# Reading the interface of a minibinder against a DUF4142 protein

The binder in this study covered a surface of helices and intervening loops on a bacterial DUF4142 domain-containing protein, where nonpolar side chains lay among histidines and arginines. All structures and binding effects described here were computed, and none was measured.

Target sequence: MSRRTLSRVLQAAALVLAVTTGVARAQGPHGPHGQGMPPGGGRGMGPGMTHDAGHQADMEVFHQLLDNGNKVTRTVTPRPDGVESVTESDDPVIAKAIQTHLDAMSARVKEQRPIHQRDPLFREVFANADRIVLRHEMTPKGVRAVETSTDPYVVKLIQAHAEVVTAFIANGRAEAMKDHPVPSR

Starting binder, 93 residues: MKTLIKKDGIVELTVDLSKFEGVNIDQEEDENGNIFVADLLYEVIVDNDYVLQIFAVDEDTYVVFVWTIIDLVGANQFDTYEDAKEFIEDFIQ

Here is the predicted structure of the unmutated complex.
């Protein structure tokens, strides 16, 4: 299935999904005419904002990982064609969060809902996703992943992305708010 | 905490703006999705939770983006830079 074919099918499905999942929720009392959300149970909605339950769940797990990077161990082993990484935690709550995060990110890739598109490195990685082969397995304490490509430029993207993930773990949310450079072709 | 990061220059993003009722911008599509191209004029980080950006789309059209770490969650259109900037200042308060 080509990316163009999937995009047209996904666009039609997204319109139906917006009617069934997004439009009904977005048209609630706090949607398009809300100027900011009142303080109330940690909603986090501002004026003109929309997001769904899937976004909020993914954000909570991502924040948990970024806020607890000191409990995460990560080893990145470069390959001529990509990287191998192991990301784990001795804390069982954080270990589960690592696995939940991978499942959520895998679902987003299949649904063509990429993350972190404000960051130019993440934009470029997702724009080249067709040329990335990801193999992963759950471990008792986290995830082992192998990412490869036959395209030397995409290998550079894979390796740059792997380094930024390590920086997210080391530096937390502040690192995730930065732009990261795209390697030269 | 507020951190002002001024950026200048044309930015191209793959973002679908159709879910934001306050935005009326026609978007072209390529193999990666809907394309947004505009001049980034202003960017601020709020509490390490949000990034807000002002884009100039044309002479009379400015768009403010609100990003969480993982997604674009807000987009609003304004006729002037000053109105866009006021929106950001209100958001920060």

In the starting model, the binder's loop from T68 to D71 lay against the target's H55, M59, F62 and I115, and made backbone hydrogen bonds to its H116. The binder's W67 rested on the target's Q117 and R118. Salt bridges joined the binder's K7, D49 and D71 to the target's D179, R173 and R108, respectively. Every mutation below was in the binder, and each design was built on the running best and compared with it.

## 1. I70V

The binder's loop residue I70 sat against the target's H55, D58, M59, F62 and I115, with a backbone hydrogen bond to H116. With valine in its place, the design ranked better and became the running best.

V70 kept all of those partners, while the binder shifted and its I69 lost contact with the target's R173 and M177. The contacts did not explain the gain, although valine, which is β-branched like isoleucine but a carbon smaller, may have fitted the site more comfortably.

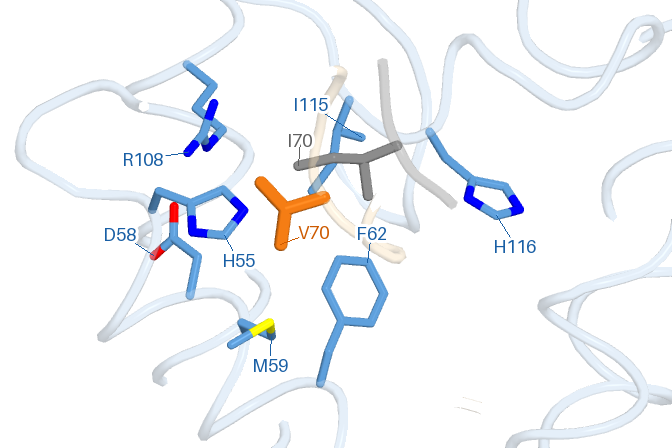
I70V beside the target's H55, D58, M59, F62, I115 and H116, with the old side chain in gray, the new one in orange and target residues in blue. These views use one predicted model apiece and draw its polar contacts as dashes; the text counts only contacts that most of the models share.

## 2. G33L and W67E

G33 lay in a loop with no lasting hold on the target, while W67, on the fifth strand, covered the target's Q117 and R118. The predicted effect of the pair was strongly negative.

L33 found no partner, and E67 touched only R118. The binder's V70 also lost the target's D58 and F62, and its V51 lost M177. Glutamate complements arginine in charge but probably could not replace the broad face of an indole ring. Removing a loop glycine may also have strained the binder.

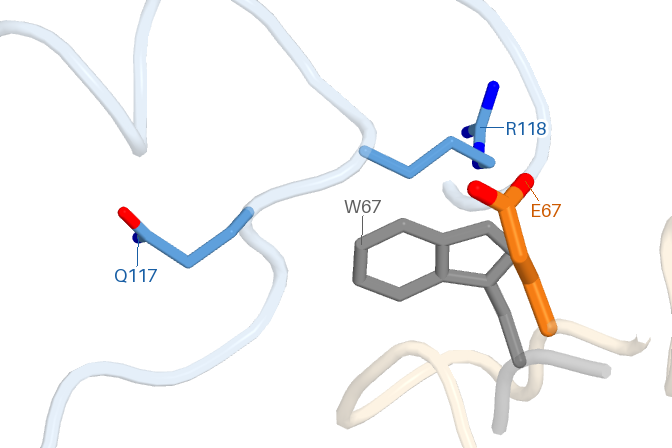
W67E with the target's Q117 and R118.

## 3. Q53T and V70I

Q53, on the fourth strand, only grazed the target's R118, and V70 occupied the site lined by the target's M59, F62 and I115. This design ranked far worse.

It could not be placed reliably on the target, leaving no new contacts to read. Because V70I restored the original residue, the design was simply the starting binder plus Q53T. That cast suspicion on threonine, though the faint contact of Q53 offered no explanation.

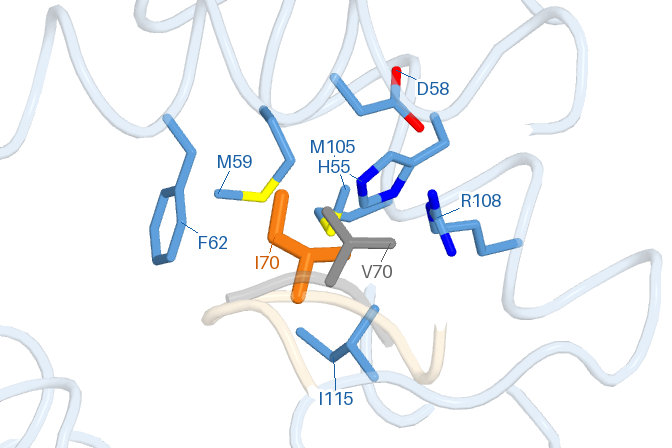
V70I among the target's H55, D58, M59, F62 and I115.

## 4. I69M and N76E

The loop residue I69 touched the target's F62, H116 and A176 and hydrogen-bonded to H116 through its backbone. N76, on the sixth strand, brushed the target's M37, P47 and G48. Together the mutations had a negative predicted effect.

M69 kept the hydrogen bond and reached further, adding the target's H63, L66, R173 and M177, while E76 skimmed only G48. The binder's V70 lost the target's D58. Methionine's flexibility may have cost more than its reach gained, although N76E could also have been responsible. More contacts did not guarantee a better ranking.

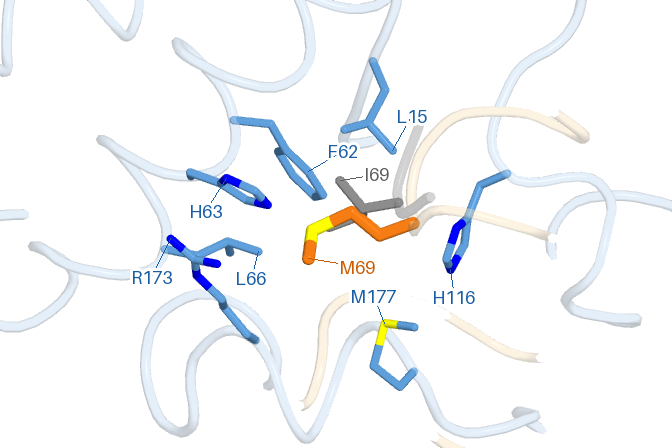
I69M with the target's F62, H63, L66, H116, R173 and M177.

## 5. G22Y and V70H

G22, in a loop, lay just within reach of the target's G31 and G48, and V70 nestled against the target's M59, F62 and I115. The result ranked far below the running best.

No dependable bound arrangement emerged. A larger, polar histidine plausibly fitted poorly where valine had outranked even isoleucine, but the bulky tyrosine at position 22 may have contributed.

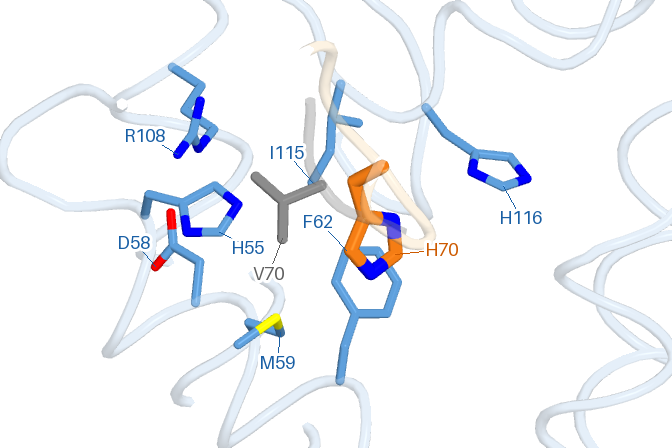
V70H laid onto the earlier design's pose, near the target's H55, M59, F62, I115 and H116.

## 6. E29Y and D49W

The loop residue E29 had no regular partner, whereas D49, on the fourth strand, formed a salt bridge with the target's R173. The design ranked worse.

Y29 stayed clear of the target. W49 spread across the target's H63, L66, D67 and R173, but the salt bridge was gone, and the binder's D47 and Y50 both lost the target's R43. A large neutral ring may have suited this partly charged edge less well than a carboxylate, though it was not tested alone.

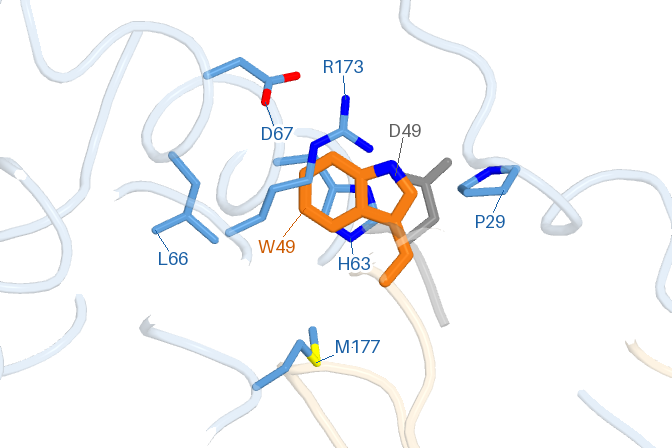
D49W with the target's H63, L66, D67 and R173.

## 7. M1L

M1, at the binder's amino terminus, made no persistent contact with the target. Leucine left the ranking about the same, and the running best stood.

L1 was equally detached, as might be expected of a conservative exchange away from the interface.

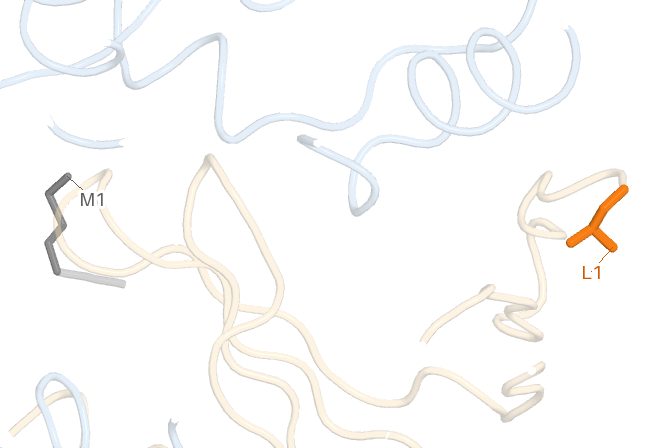
M1L, with the old binder laid onto the new pose and no target residue close enough to draw.

## 8. W67E and F87K

W67 lay over the target's Q117 and R118, while F87, in the binder's helix, lightly touched the target's M37 and G40. Here the predicted effect was large and negative.

The modelled complex was too uncertain to interpret. A second poor result with W67E strengthened the case for tryptophan, but replacing a nonpolar phenylalanine with lysine might separately have disturbed the binder's fold.

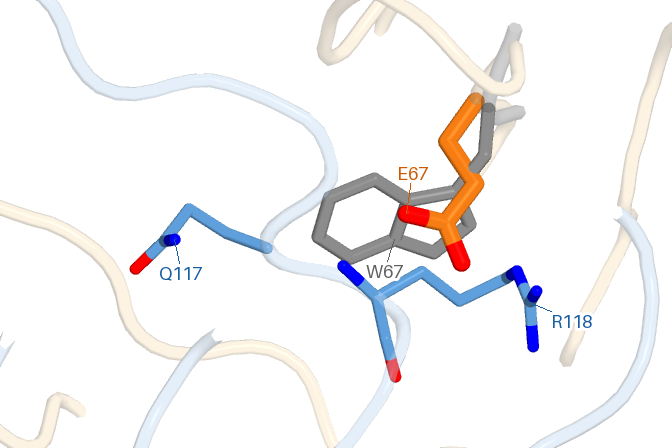
W67E laid onto the earlier design's pose, beside the target's Q117 and R118.

## 9. W67T and I69L

Both positions were in the interface, with W67 against the target's Q117 and R118, and I69 against its F62, H116 and A176. The combination ranked far worse.

Again the binder found no convincing placement. Threonine offers much less surface than tryptophan, and leucine branches differently from isoleucine, so either could have unsettled this segment. All three designs lacking W67 fared very poorly, but each carried another mutation.

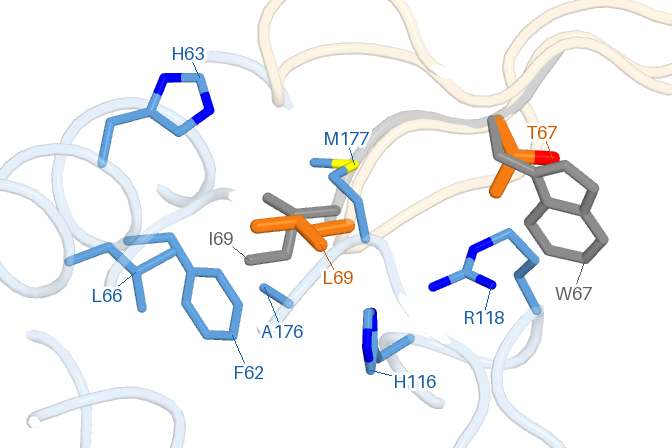
W67T and I69L laid onto the earlier design's pose, near the target's F62, L66, H116, R118 and A176.

## 10. S18D

The loop residue S18 had no consistent contact with the target. The predicted effect of aspartate was neutral, and it was not kept.

D18 also lacked a partner, so its charge presumably faced solvent. The binder's Y50 lost the target's R43, which suggested that this contact was dispensable.

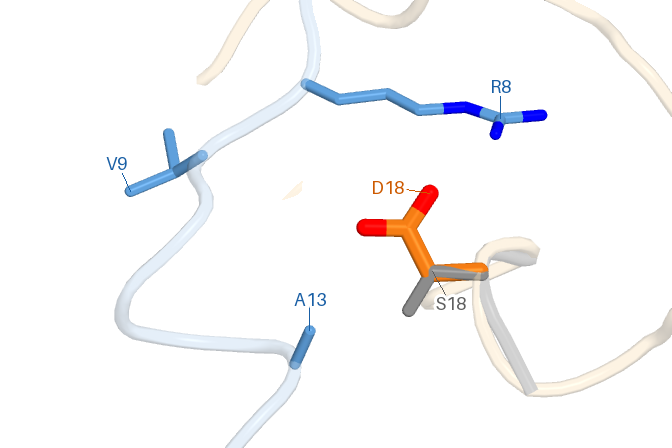
S18D with the target's R8, V9 and A13, the old binder laid onto the new pose.

## 11. N48V and F91Y

N48, in a loop, rested against the target's R173 and A174, and F91, in the helix, against the target's R43. This pair ranked worse than the running best.

V48 kept R173 but lost A174. Y91 left R43, hydrogen-bonded to the backbone of the target's G44 and touched its M49. Asparagine may have suited the loop better than a branched nonpolar residue, and a hydrogen bond to a flexible, glycine-rich stretch may have been worth little. The two effects could not be separated.

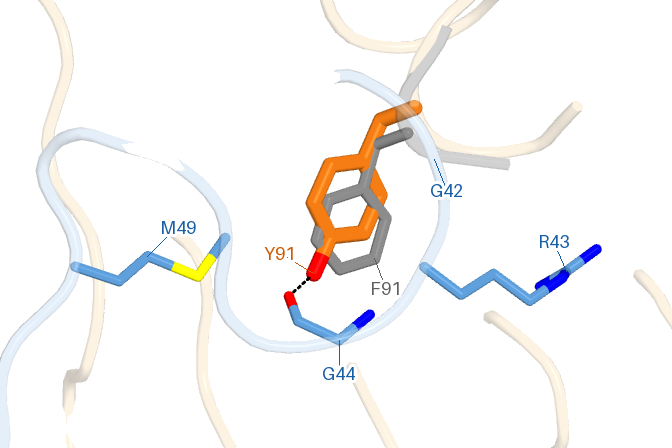
F91Y with the target's G42, R43, G44 and M49.

## 12. K19N and D90E

The loop residue K19 leaned on the target's T50, and D90, in the helix, skirted the target's P39, G41 and G42. The ranking was essentially unchanged, so neither mutation was carried forward.

Neither new residue held a contact, and the binder's D47, Y50 and I92 all let go of the target's R43, while its V73 gained M49. These peripheral interactions appeared to be interchangeable or of little value.

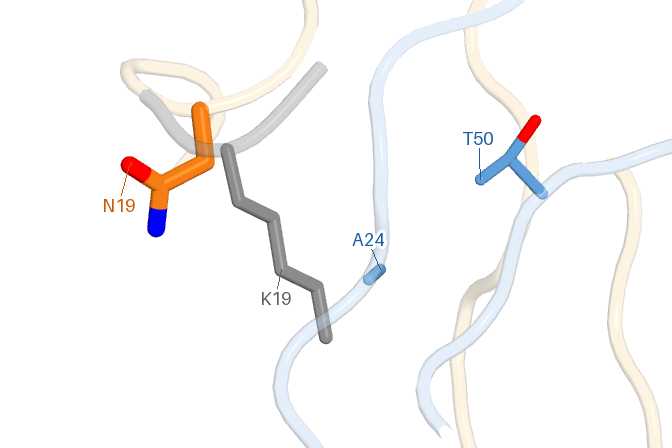
K19N with the target's A24 and T50.

## 13. G22Q

G22 made only glancing contact with the target's G31 and G48. With glutamine there, the design ranked level with the running best and did not replace it.

Q22 settled against the target's P47 and G48 without predicted benefit. Position 22 evidently tolerated a side chain, which pointed tentatively toward V70H in design 5, although tyrosine is bulkier than glutamine.

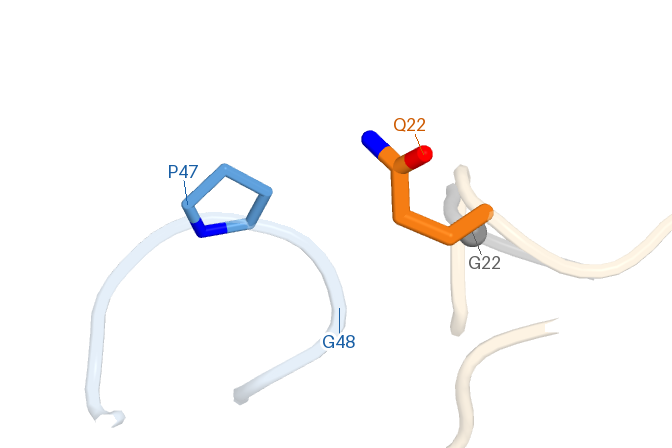
G22Q with the target's P47 and G48, the old binder laid onto the new pose.

## 14. D49E and V51A

On the fourth strand, D49 paired with the target's R173, and V51 pressed against its R118 and M177. The predicted effect was positive, and both mutations joined I70V in the running best.

E49 gave up the salt bridge and lay against the target's H63, while A51 only just reached R118 and M177. The binder shifted, its V70 lost the target's F62, and its E43 gained a salt bridge with R118. The smaller alanine may have made room for that pairing, but neither mutation could be credited alone. The bridge to R173 was apparently not essential.

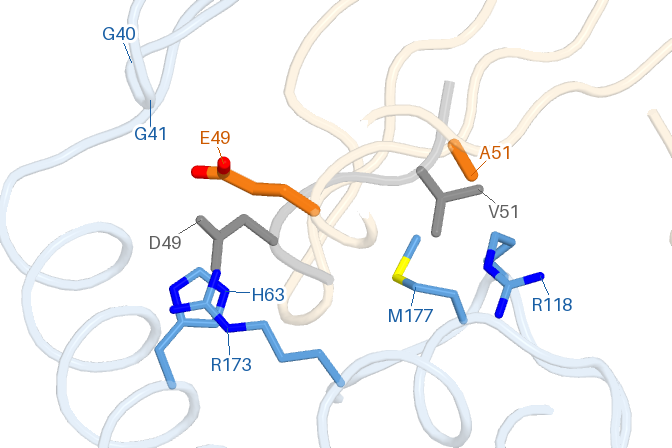
D49E and V51A with the target's H63, R118, R173 and M177.

## 15. N32L

In the running best, the loop residue N32 only brushed the target's L15 and V16. Leucine ranked better and was kept.

L32 lay against the target's A127, which N32 had touched in the starting model. The binder's I69 regained the target's R173 and M177, and its V70 regained F62, though contacts with H55 were lost. A nonpolar side chain probably matched alanine's methyl group better than an amide did, and may have helped seat the central loop.

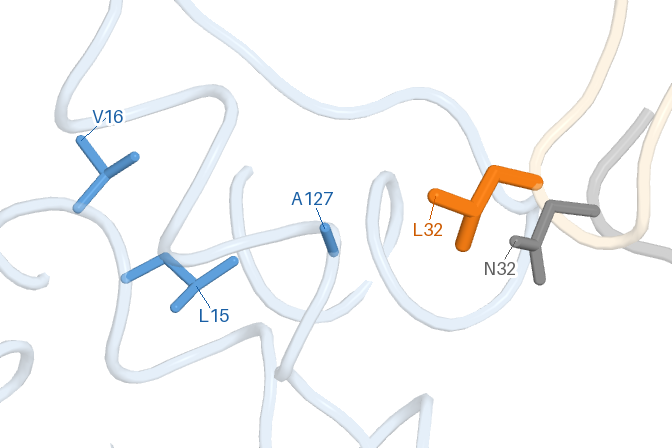
N32L with the target's L15, V16 and A127.

## What this target wants from a binder

The overall best design carried N32L, D49E, V51A and I70V. It ranked far better than the start, and its interface was predicted with confidence.

Final binder: MKTLIKKDGIVELTVDLSKFEGVNIDQEEDELGNIFVADLLYEVIVDNEYALQIFAVDEDTYVVFVWTIVDLVGANQFDTYEDAKEFIEDFIQ

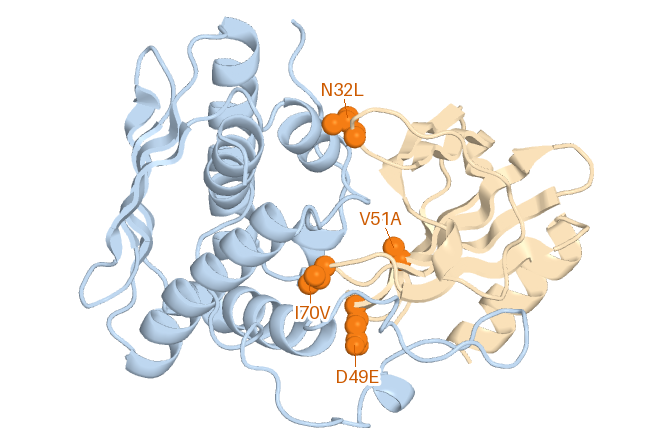
The final complex, with the target in pale blue, the binder in pale orange and side chains that differ from the start as orange spheres.

The predictions favored an interface centred on binder positions 67 to 71. They favored a broad aromatic, W67, over the target's Q117 and R118, and compact β-branched residues at 69 and 70, whose backbones hydrogen-bonded to the target's H116. I69 met the target's F62, L66, A176 and M177, and V70 met its M59, F62 and I115. The binder's D71, never varied, bonded to the target's H55 and R108.

Around this core, the predictions favored nonpolar L32 against the target's A127, and acidic E49 together with small A51, which left the binder's E43 paired with the target's R118. Only V70 and L32 showed their benefit as single mutations.

Designs ranked worse when they replaced W67 or I69, enlarged position 70, put tryptophan at 49, or carried Q53T or N48V with F91Y, although all of that evidence came from paired mutations. Extra contacts with the target's glycine-rich loop brought no predicted gain, so the modelled preference was for a close fit at the centre over more contacts at the rim.